User: A lone lysine sits among leucines, valines, a methionine and a tyrosine on a helical face of AP endonuclease from Sphaerochaeta. I have a nanobody to consider against this protein.

Target: MVPFSANIEMLNDQEPFLERIGKAKCSGFDAIEFWSWENKDLVAIRELCEEFGLFVSSISGDGSDYSLCDDTQLKGYVDYARASFEAAKQVGSSIVVIHSNALSDGKVVDSYSDIPITRLYMNMVKTLLALAPYAEKAGITCVLEPLNRYIDHQGNLLHTLYDAAQVVEVVGSPNIALLYDLYHMQIESGNLCGNYDRFAAHVRHIHVADYPGRHEPGTGEIQYDQVASHILKQGYSGVFAFELSPSRTYEAAVRSIMNLRNTLL

Starting nanobody: EVQLVESGGGLVQAGGSLRLFCAASGFTVEDSDMAWLRQAPGKRREWVALIFDNDGTSYAKSVKDRFTISRDNAKNTVSLQMNSLKPEDTAIYFCAKISAFLGFSFDSWGQGTQVTVSS

Backbone model:
């Protein structure tokens, strides 16, 4: 059965961080994930996950200091990502999430509007080629996430699964793969099942939220019982990670998430 | 003036090997991103291998593990070692200086060198 992961940066963000882990277990999740490993107690996170029988499905692999698409930052980016691999190993995650542009509080730090887009894409490939051997040695998969430009991440370079797949194909490493965020890709392109089918070989992680609002399944326009069922039928073997804010209460959001699980059984 | 001159093409039997060379002038290969492309009869030009100025390399799926791109900074050349050649590898091979991604926008192209692989 597909593991369900709680993104505890968003789903219950009003509670102290470590308390969210136990709450995710009590709510029926199989895993948790979070963003930055900096300023987090990785030992405590690991111990609580082991105590509750949870695994960490992903953490952030990059941050606010270095952009993947800026090759003047290549050394800094690779050094930071390698530190993220060590953090991932410490908490027991085999996946880190990476983006085309550095993000600070979810906002694009630099859009690089003065550099040709095609050069920026080549910069990503160049930096990922340098990073890939380290990811392979560490046993960590870097999942590249395209983001929506219209609502959450204005100025972000990589915004379609198609373009992200082209980058991954050129890099040609089994440890550089895709994150398919269904919320972001609904906003950018739709065709959620069709795009999964085209790029399934590269998809290793999936984020779930409904549009509009980035709330739990059932609050928006995405027919998740059909979309999630299709993705599983096509052989997806990763997690569904719920990166969303409750539309009302945490408990109501969890009910909707677990109702989705029941339809996939 | 940027110039690229390919050489080393020829006729080879399937399973054989061939090494292509690209002599560059007007720029420094060491500081450049370089590629090999090919064009089979009636087909679009497609990338085959690329090398970045940090020695990062990438290969098209159809040639991965059979072809090796390398450069000689002292001679200002790029080469393509082609092993285990197949009839499908028959094409004109071009050396190019990369300027941008996606379809690999290329500043300059050589004249090409013909590779023919007989069955």
């Amino acid at each position: 059965m597909v593991p369900f992961s709680a993104n505890i940066e968003m789903l219950n963000d009003q509670e102290p961080f470590l308390e969210r882990i136990g709450k995710a277990k009590c709510s029926g999740f199989d895993a948790i994930e979070f963003w930055s490993w900096e300023n987090k107690d990785l030992v405590a996170i690991r111990e609580l996950c082991e105590e509750f029988g949870l695994f960490v499905s992903s953490i952030s692999g990059d941050g606010s200091d270095y952009s993947l698409c800026d090759d003047t930052q290549l050394k800094g980016y690779v050094d930071y990502a390698r530190a993220s691999f060590e953090a991932a190993k410490q908490v027991g995650s085999s996946i880190v999430v990476i983006h085309s542009n550095a993000l600070s509080d979810g906002k694009v730090v630099d859009s690089y509007s003065d550099i040709p887009i095609t050069r920026l894409y080549m910069n990503m490939v160049k930096t990922l080629l340098a990073l890939a051997p380290y990811a392979e040695k560490a046993g960590i998969t870097c999942v590249l996430e395209p983001l929506n430009r219209y609502i959450d991440h204005q100025g972000n370079l990589l915004h379609t699964l198609y373009d992200a797949a082209q980058v991954v194909e050129v890099v040609g490493s089994p440890n550089i793969a895709l994150l398919y965020d269904l919320y972001h890709m609904q906003i950018e392109s739709g065709n959620l099942c069709g795009n999964y089918d085209r790029f399934a070989a590269h998809v290793r992680h999936i984020h779930v939220a409904d549009y509009p609002g980035r709330h739990e399944p059932g609050t928006g326009e995405i027919q998740y019982d059909q979309v999630a069922s299709h993705i599983l039928k096509q052989g997806y073997s990763g997690v569904f990670a719920f990166e969303l804010s409750p539309s009302r209460t945490y408990e109501a959001a969890v009910r909707s998430i677990m109702n989705l699980r029941n339809t996939l059984l | 003036e940027v110039q690229l001159v390919e050489s080393g093409g020829g006729l080879v039997q399937a399973g054989g090997s061939l090494r292509l060379f690209c002599a560059a002038s007007g720029f420094t290969v060491e500081d450049s991103d370089m590629a090999w492309l090919r064009q089979a009869p009636g087909k679009r030009r497609e990338w085959v291998a690329l090398i970045f100025d940090n020695d990062g390399t990438s290969y098209a799926k159809s040639v991965k593990d059979r072809f090796t791109i390398s450069r000689d900074n002292a001679k200002n050349t790029v080469s393509l070692q082609m092993n285990s050649l197949k009839p499908e590898d028959t094409a004109i091979y071009f050396c190019a200086k990369i300027s941008a991604f996606l379809g690999f926008s290329f500043d300059s192209w050589g004249q090409g060198t013909q590779v023919t692989v007989s069955s």

What does G56A do in the binder's CDR2?

Model: Every structure and binding effect here comes from computation rather than measurement. The starting nanobody has no reliable pose, so Gly56 has no assignable contacts. With the replacement, predicted binding is improved, and this design becomes the incumbent, the basis for further edits. Ala56 rests against target Leu129, suggesting that its methyl group adds a hydrophobic contact, and perhaps steadies the loop.

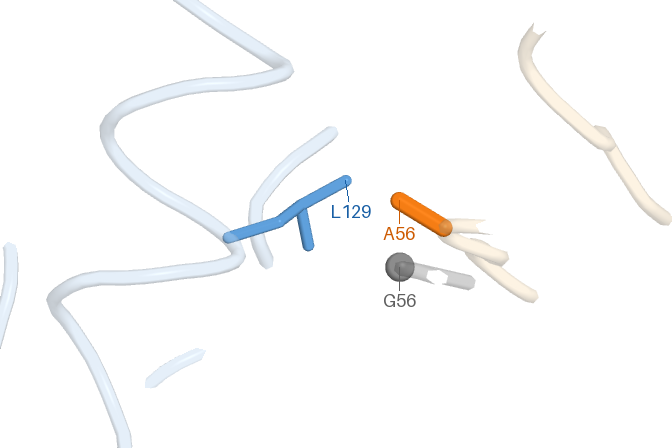
G56A beside target Leu129, with the old residue gray, the new one orange and the target's residues blue. Each close-up shows one of several predicted models, with close polar atoms joined by dashes; the description keeps to bonds found in a majority of the models.

User: What about F52W?

Model: Binder Phe52, in CDR2, lies against target Met122, Val125, Lys126 and Leu129. Tryptophan is predicted to diminish binding greatly. No dependable pose emerges, possibly because the larger ring system fits this stretch of helix poorly.

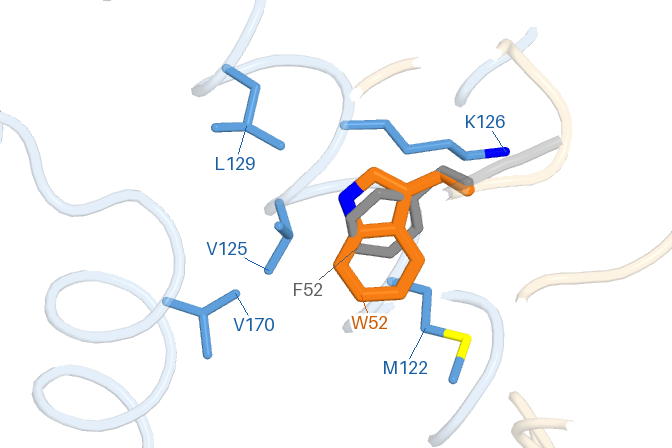
F52W laid onto the earlier pose, near target Met122, Val125, Lys126 and Leu129.

User: And S58M?

Model: Ser58, also in CDR2, touches target Val170 and hydrogen-bonds to its backbone. The design comes out far behind in the prediction and cannot be placed with confidence. Methionine is longer and lacks the hydroxyl, so crowding or the missing hydrogen bond could be responsible.

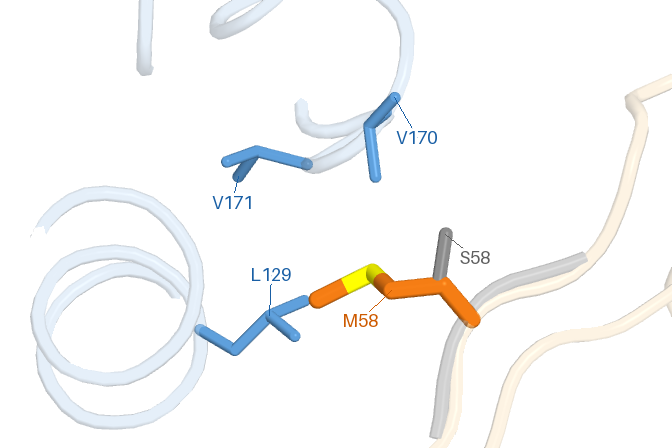
S58M laid onto the earlier pose, near target Leu129, Val170 and Val171.

User: How does L102G fare in CDR3?

Model: Binder Leu102 sits against target Tyr121 and Asp163. With glycine, predicted binding is reduced. The pose shifts, and Gly102 only grazes target Thr118 and Arg119. Leucine's packing probably helps hold the loop in position.

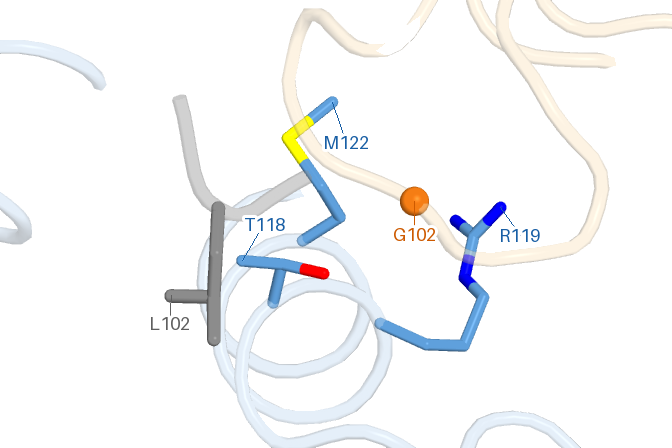
L102G near target Thr118, Arg119 and Met122, with the old binder laid onto the new pose.

User: What about L102R?

Model: This replaces the same leucine beside target Tyr121 and Asp163. Predicted binding is essentially unchanged, and the incumbent keeps leucine. Arg102 makes only glancing contact with target Tyr162 and Asp163. Its long chain and positive charge near the aspartate may offset the lost packing.

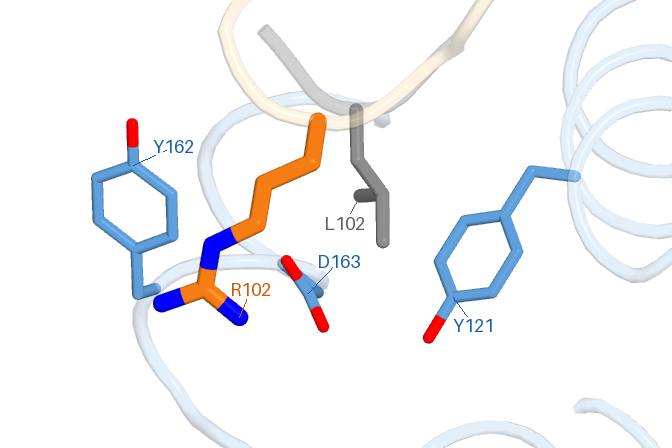
L102R beside target Tyr121, Tyr162 and Asp163.

User: What happens with A56R?

Model: The incumbent's Ala56 touches target Leu129. Arginine is predicted to destabilize the complex severely, leaving no trustworthy pose. A long, charged side chain probably suits this hydrophobic contact much less well than a methyl group.

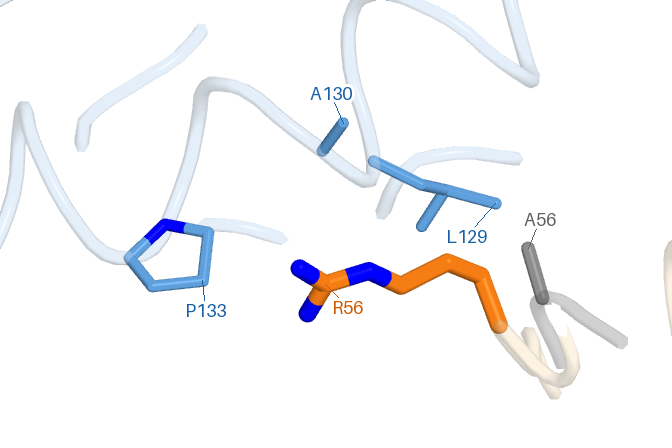
A56R beside target Leu129, Ala130 and Pro133.

User: And L102S?

Model: Again the old residue is the leucine against target Tyr121 and Asp163. This design is expected to be a weaker binder. In a shifted pose, Ser102 meets target Pro116 and forms backbone hydrogen bonds with Thr118 and Arg119. Binder Ser99 gains a backbone hydrogen bond to target Arg119, while binder Phe104 loses target Val170. The added bonds apparently do not repay the lost packing.

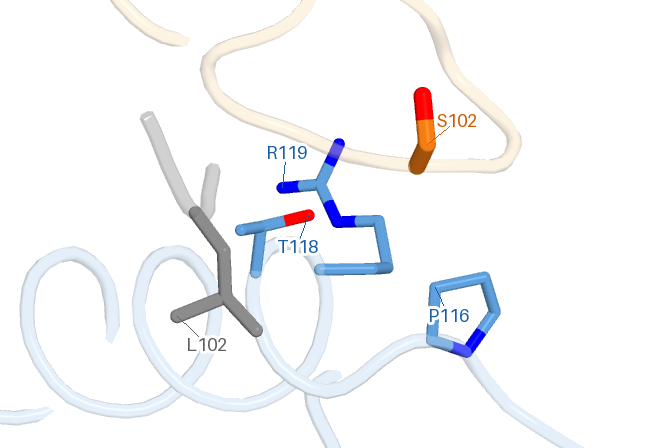
L102S near target Pro116, Thr118 and Arg119, with the old binder laid onto the new pose.

User: What does F52Y do?

Model: It adds a hydroxyl to the ring that contacts target Met122, Val125, Lys126 and Leu129. Predicted binding is sharply reduced, with no convincing pose. The hydroxyl may lack room or a hydrogen-bond partner on this largely nonpolar surface.

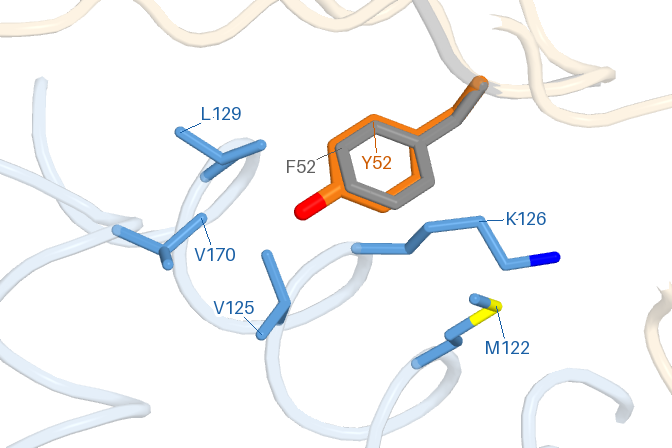
F52Y laid onto the earlier pose, near target Met122, Val125, Lys126 and Leu129.

User: And F52V?

Model: A small, branched side chain takes over from the ring spanning target Met122 to Leu129. The design falls far behind in the prediction, and its placement is uncertain. Valine is hydrophobic but probably too short to cover the patch. Together with tryptophan and tyrosine, it suggests that both size and a nonpolar ring matter, and Phe52 stays.

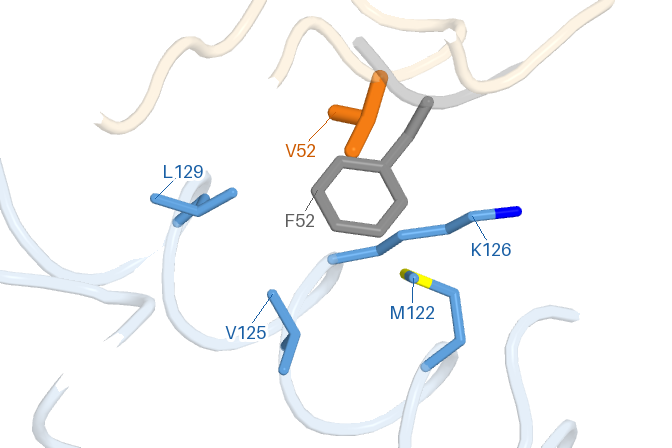
F52V beside target Met122, Val125, Lys126 and Leu129.

User: How about S99R?

Model: Ser99, in CDR3, has a backbone hydrogen bond to target Thr118. Predicted binding stays about level, so the incumbent stands. Arg99 finds no lasting target contact, but binder Asp33 gains a salt bridge with target Lys126. The loss and gain may cancel.

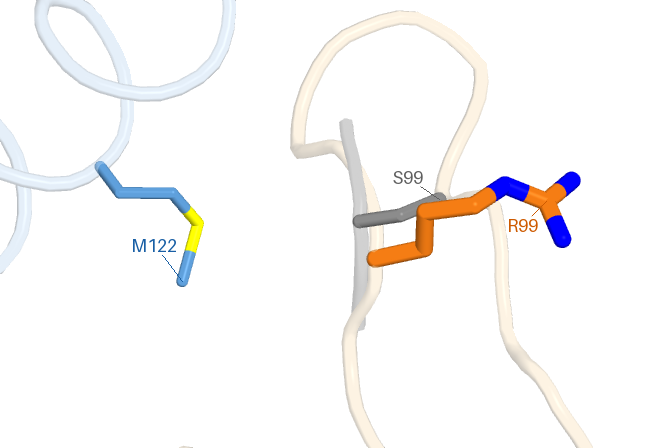
S99R near target Met122.

User: What about S58T and A100G together?

Model: Binder Ser58 touches and hydrogen-bonds to target Val170, while Ala100 in CDR3 rests on target Thr118. The pair is predicted to boost binding, and both replacements enter the incumbent. Thr58 keeps the packing and the bond to the Val170 backbone, and also reaches target Leu129. Gly100 merely brushes target Thr118. Threonine's extra methyl plausibly extends the hydrophobic contact while preserving the hydroxyl, and glycine may relax the loop, but neither can be credited alone.

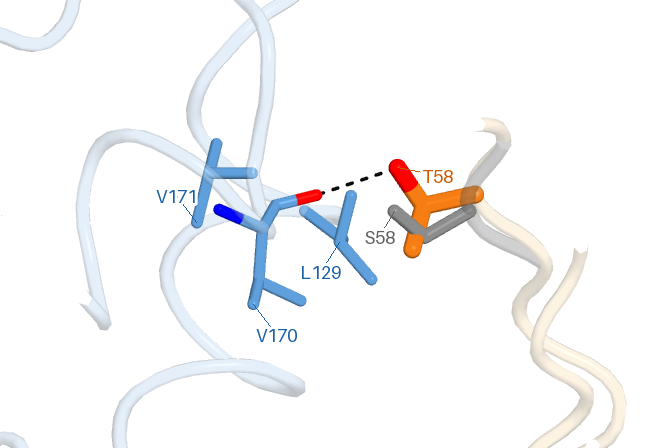
S58T beside target Leu129, Val170 and Val171.

User: And N54Y with F101H?

Model: Asn54, in CDR2, contacts target Lys126. Phe101, in CDR3, nestles among target Tyr121, Met122, Val125, Gln166, Val167 and Val170. This design is expected to be a much weaker binder, and it has no reliable pose. The smaller, more polar histidine may suit that mostly hydrophobic pocket poorly, or tyrosine may crowd the lysine. Their effects cannot be separated.

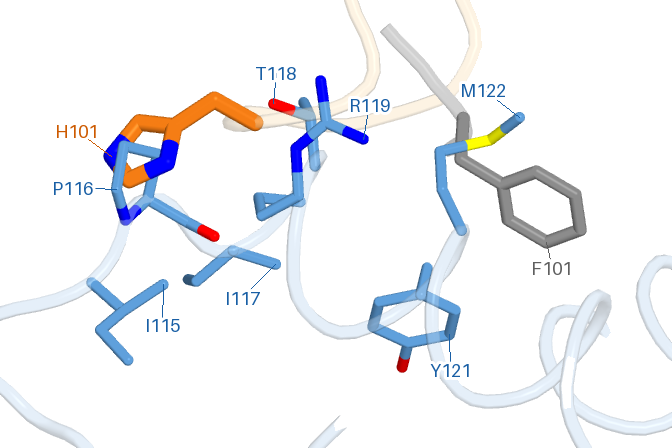
F101H laid onto the earlier pose, near target residues including Thr118, Tyr121 and Met122.

User: What does F104L do?

Model: Phe104, in CDR3, leans on target Val170. The leucine design comes out ahead in the prediction and becomes the incumbent. Leu104 only skims target Gln166 and Val170, while binder Phe101 gains a backbone hydrogen bond to target Thr118. Leucine's own contacts do not explain the gain, though less bulk may let the loop settle better.

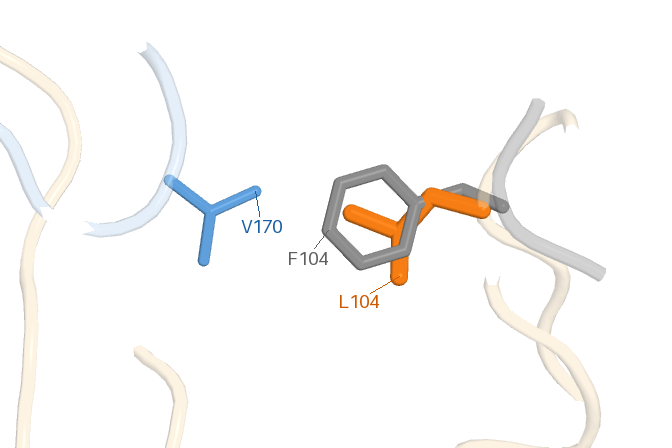
F104L beside target Val170.

User: What about A56I with G103D?

Model: Binder Ala56 rests on target Leu129, and Gly103 in CDR3 lightly touches target Gln166. The pair is predicted to destabilize the complex substantially and is not kept. Ile56 contacts target Leu129 and Ala130, Asp103 grazes target Tyr162, and binder Phe101 loses its hydrogen bond to target Thr118. Isoleucine may be too bulky, or aspartate may strain the loop or repel target Asp163. Either replacement could be responsible.

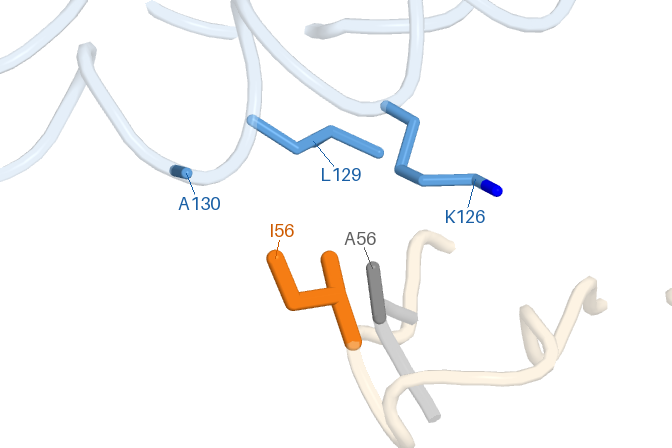
A56I beside target Lys126, Leu129 and Ala130.

User: Which design is best overall?

Model: The one carrying G56A, S58T, A100G and F104L. Its predicted binding is greatly improved over the start, and its interface is modelled with confidence.

Final nanobody: EVQLVESGGGLVQAGGSLRLFCAASGFTVEDSDMAWLRQAPGKRREWVALIFDNDATTYAKSVKDRFTISRDNAKNTVSLQMNSLKPEDTAIYFCAKISGFLGLSFDSWGQGTQVTVSS

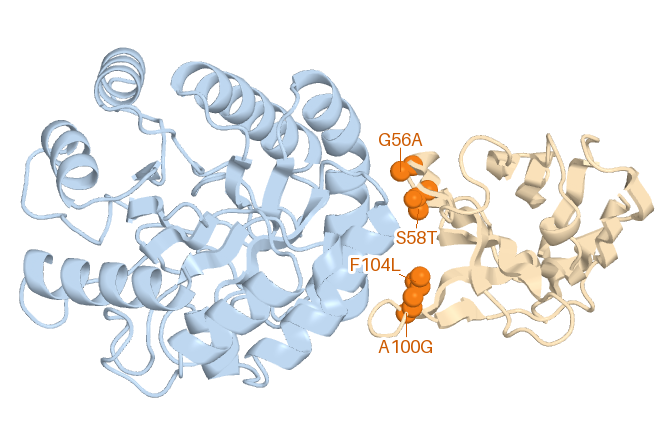
The final complex, with the target pale blue, the binder pale orange and side chains that differ from the start as orange spheres.

User: What does this target want from a binder?

Model: The predictions favor closely fitted hydrophobic side chains on its helices. Binder Phe52 covers target Met122, Val125, Lys126 and Leu129, while binder Phe101 reaches from target Tyr121 across to Val170. Around them, the favored binder has a small alanine at 56 against target Leu129, and a threonine at 58 that both packs and hydrogen-bonds to target Val170. Binder Asp53 forms a salt bridge with target Lys126, which binder Asn54 also touches, and binder Ile98 meets target Met122, though none of these three is varied alone. Position 102 prefers a sizeable side chain, leucine or arginine, and 104 prefers leucine to phenylalanine.

The predictions argue against tryptophan, tyrosine or valine at 52, arginine at 56, methionine at 58, and glycine or serine at 102. They also disfavor the pairs N54Y with F101H and A56I with G103D.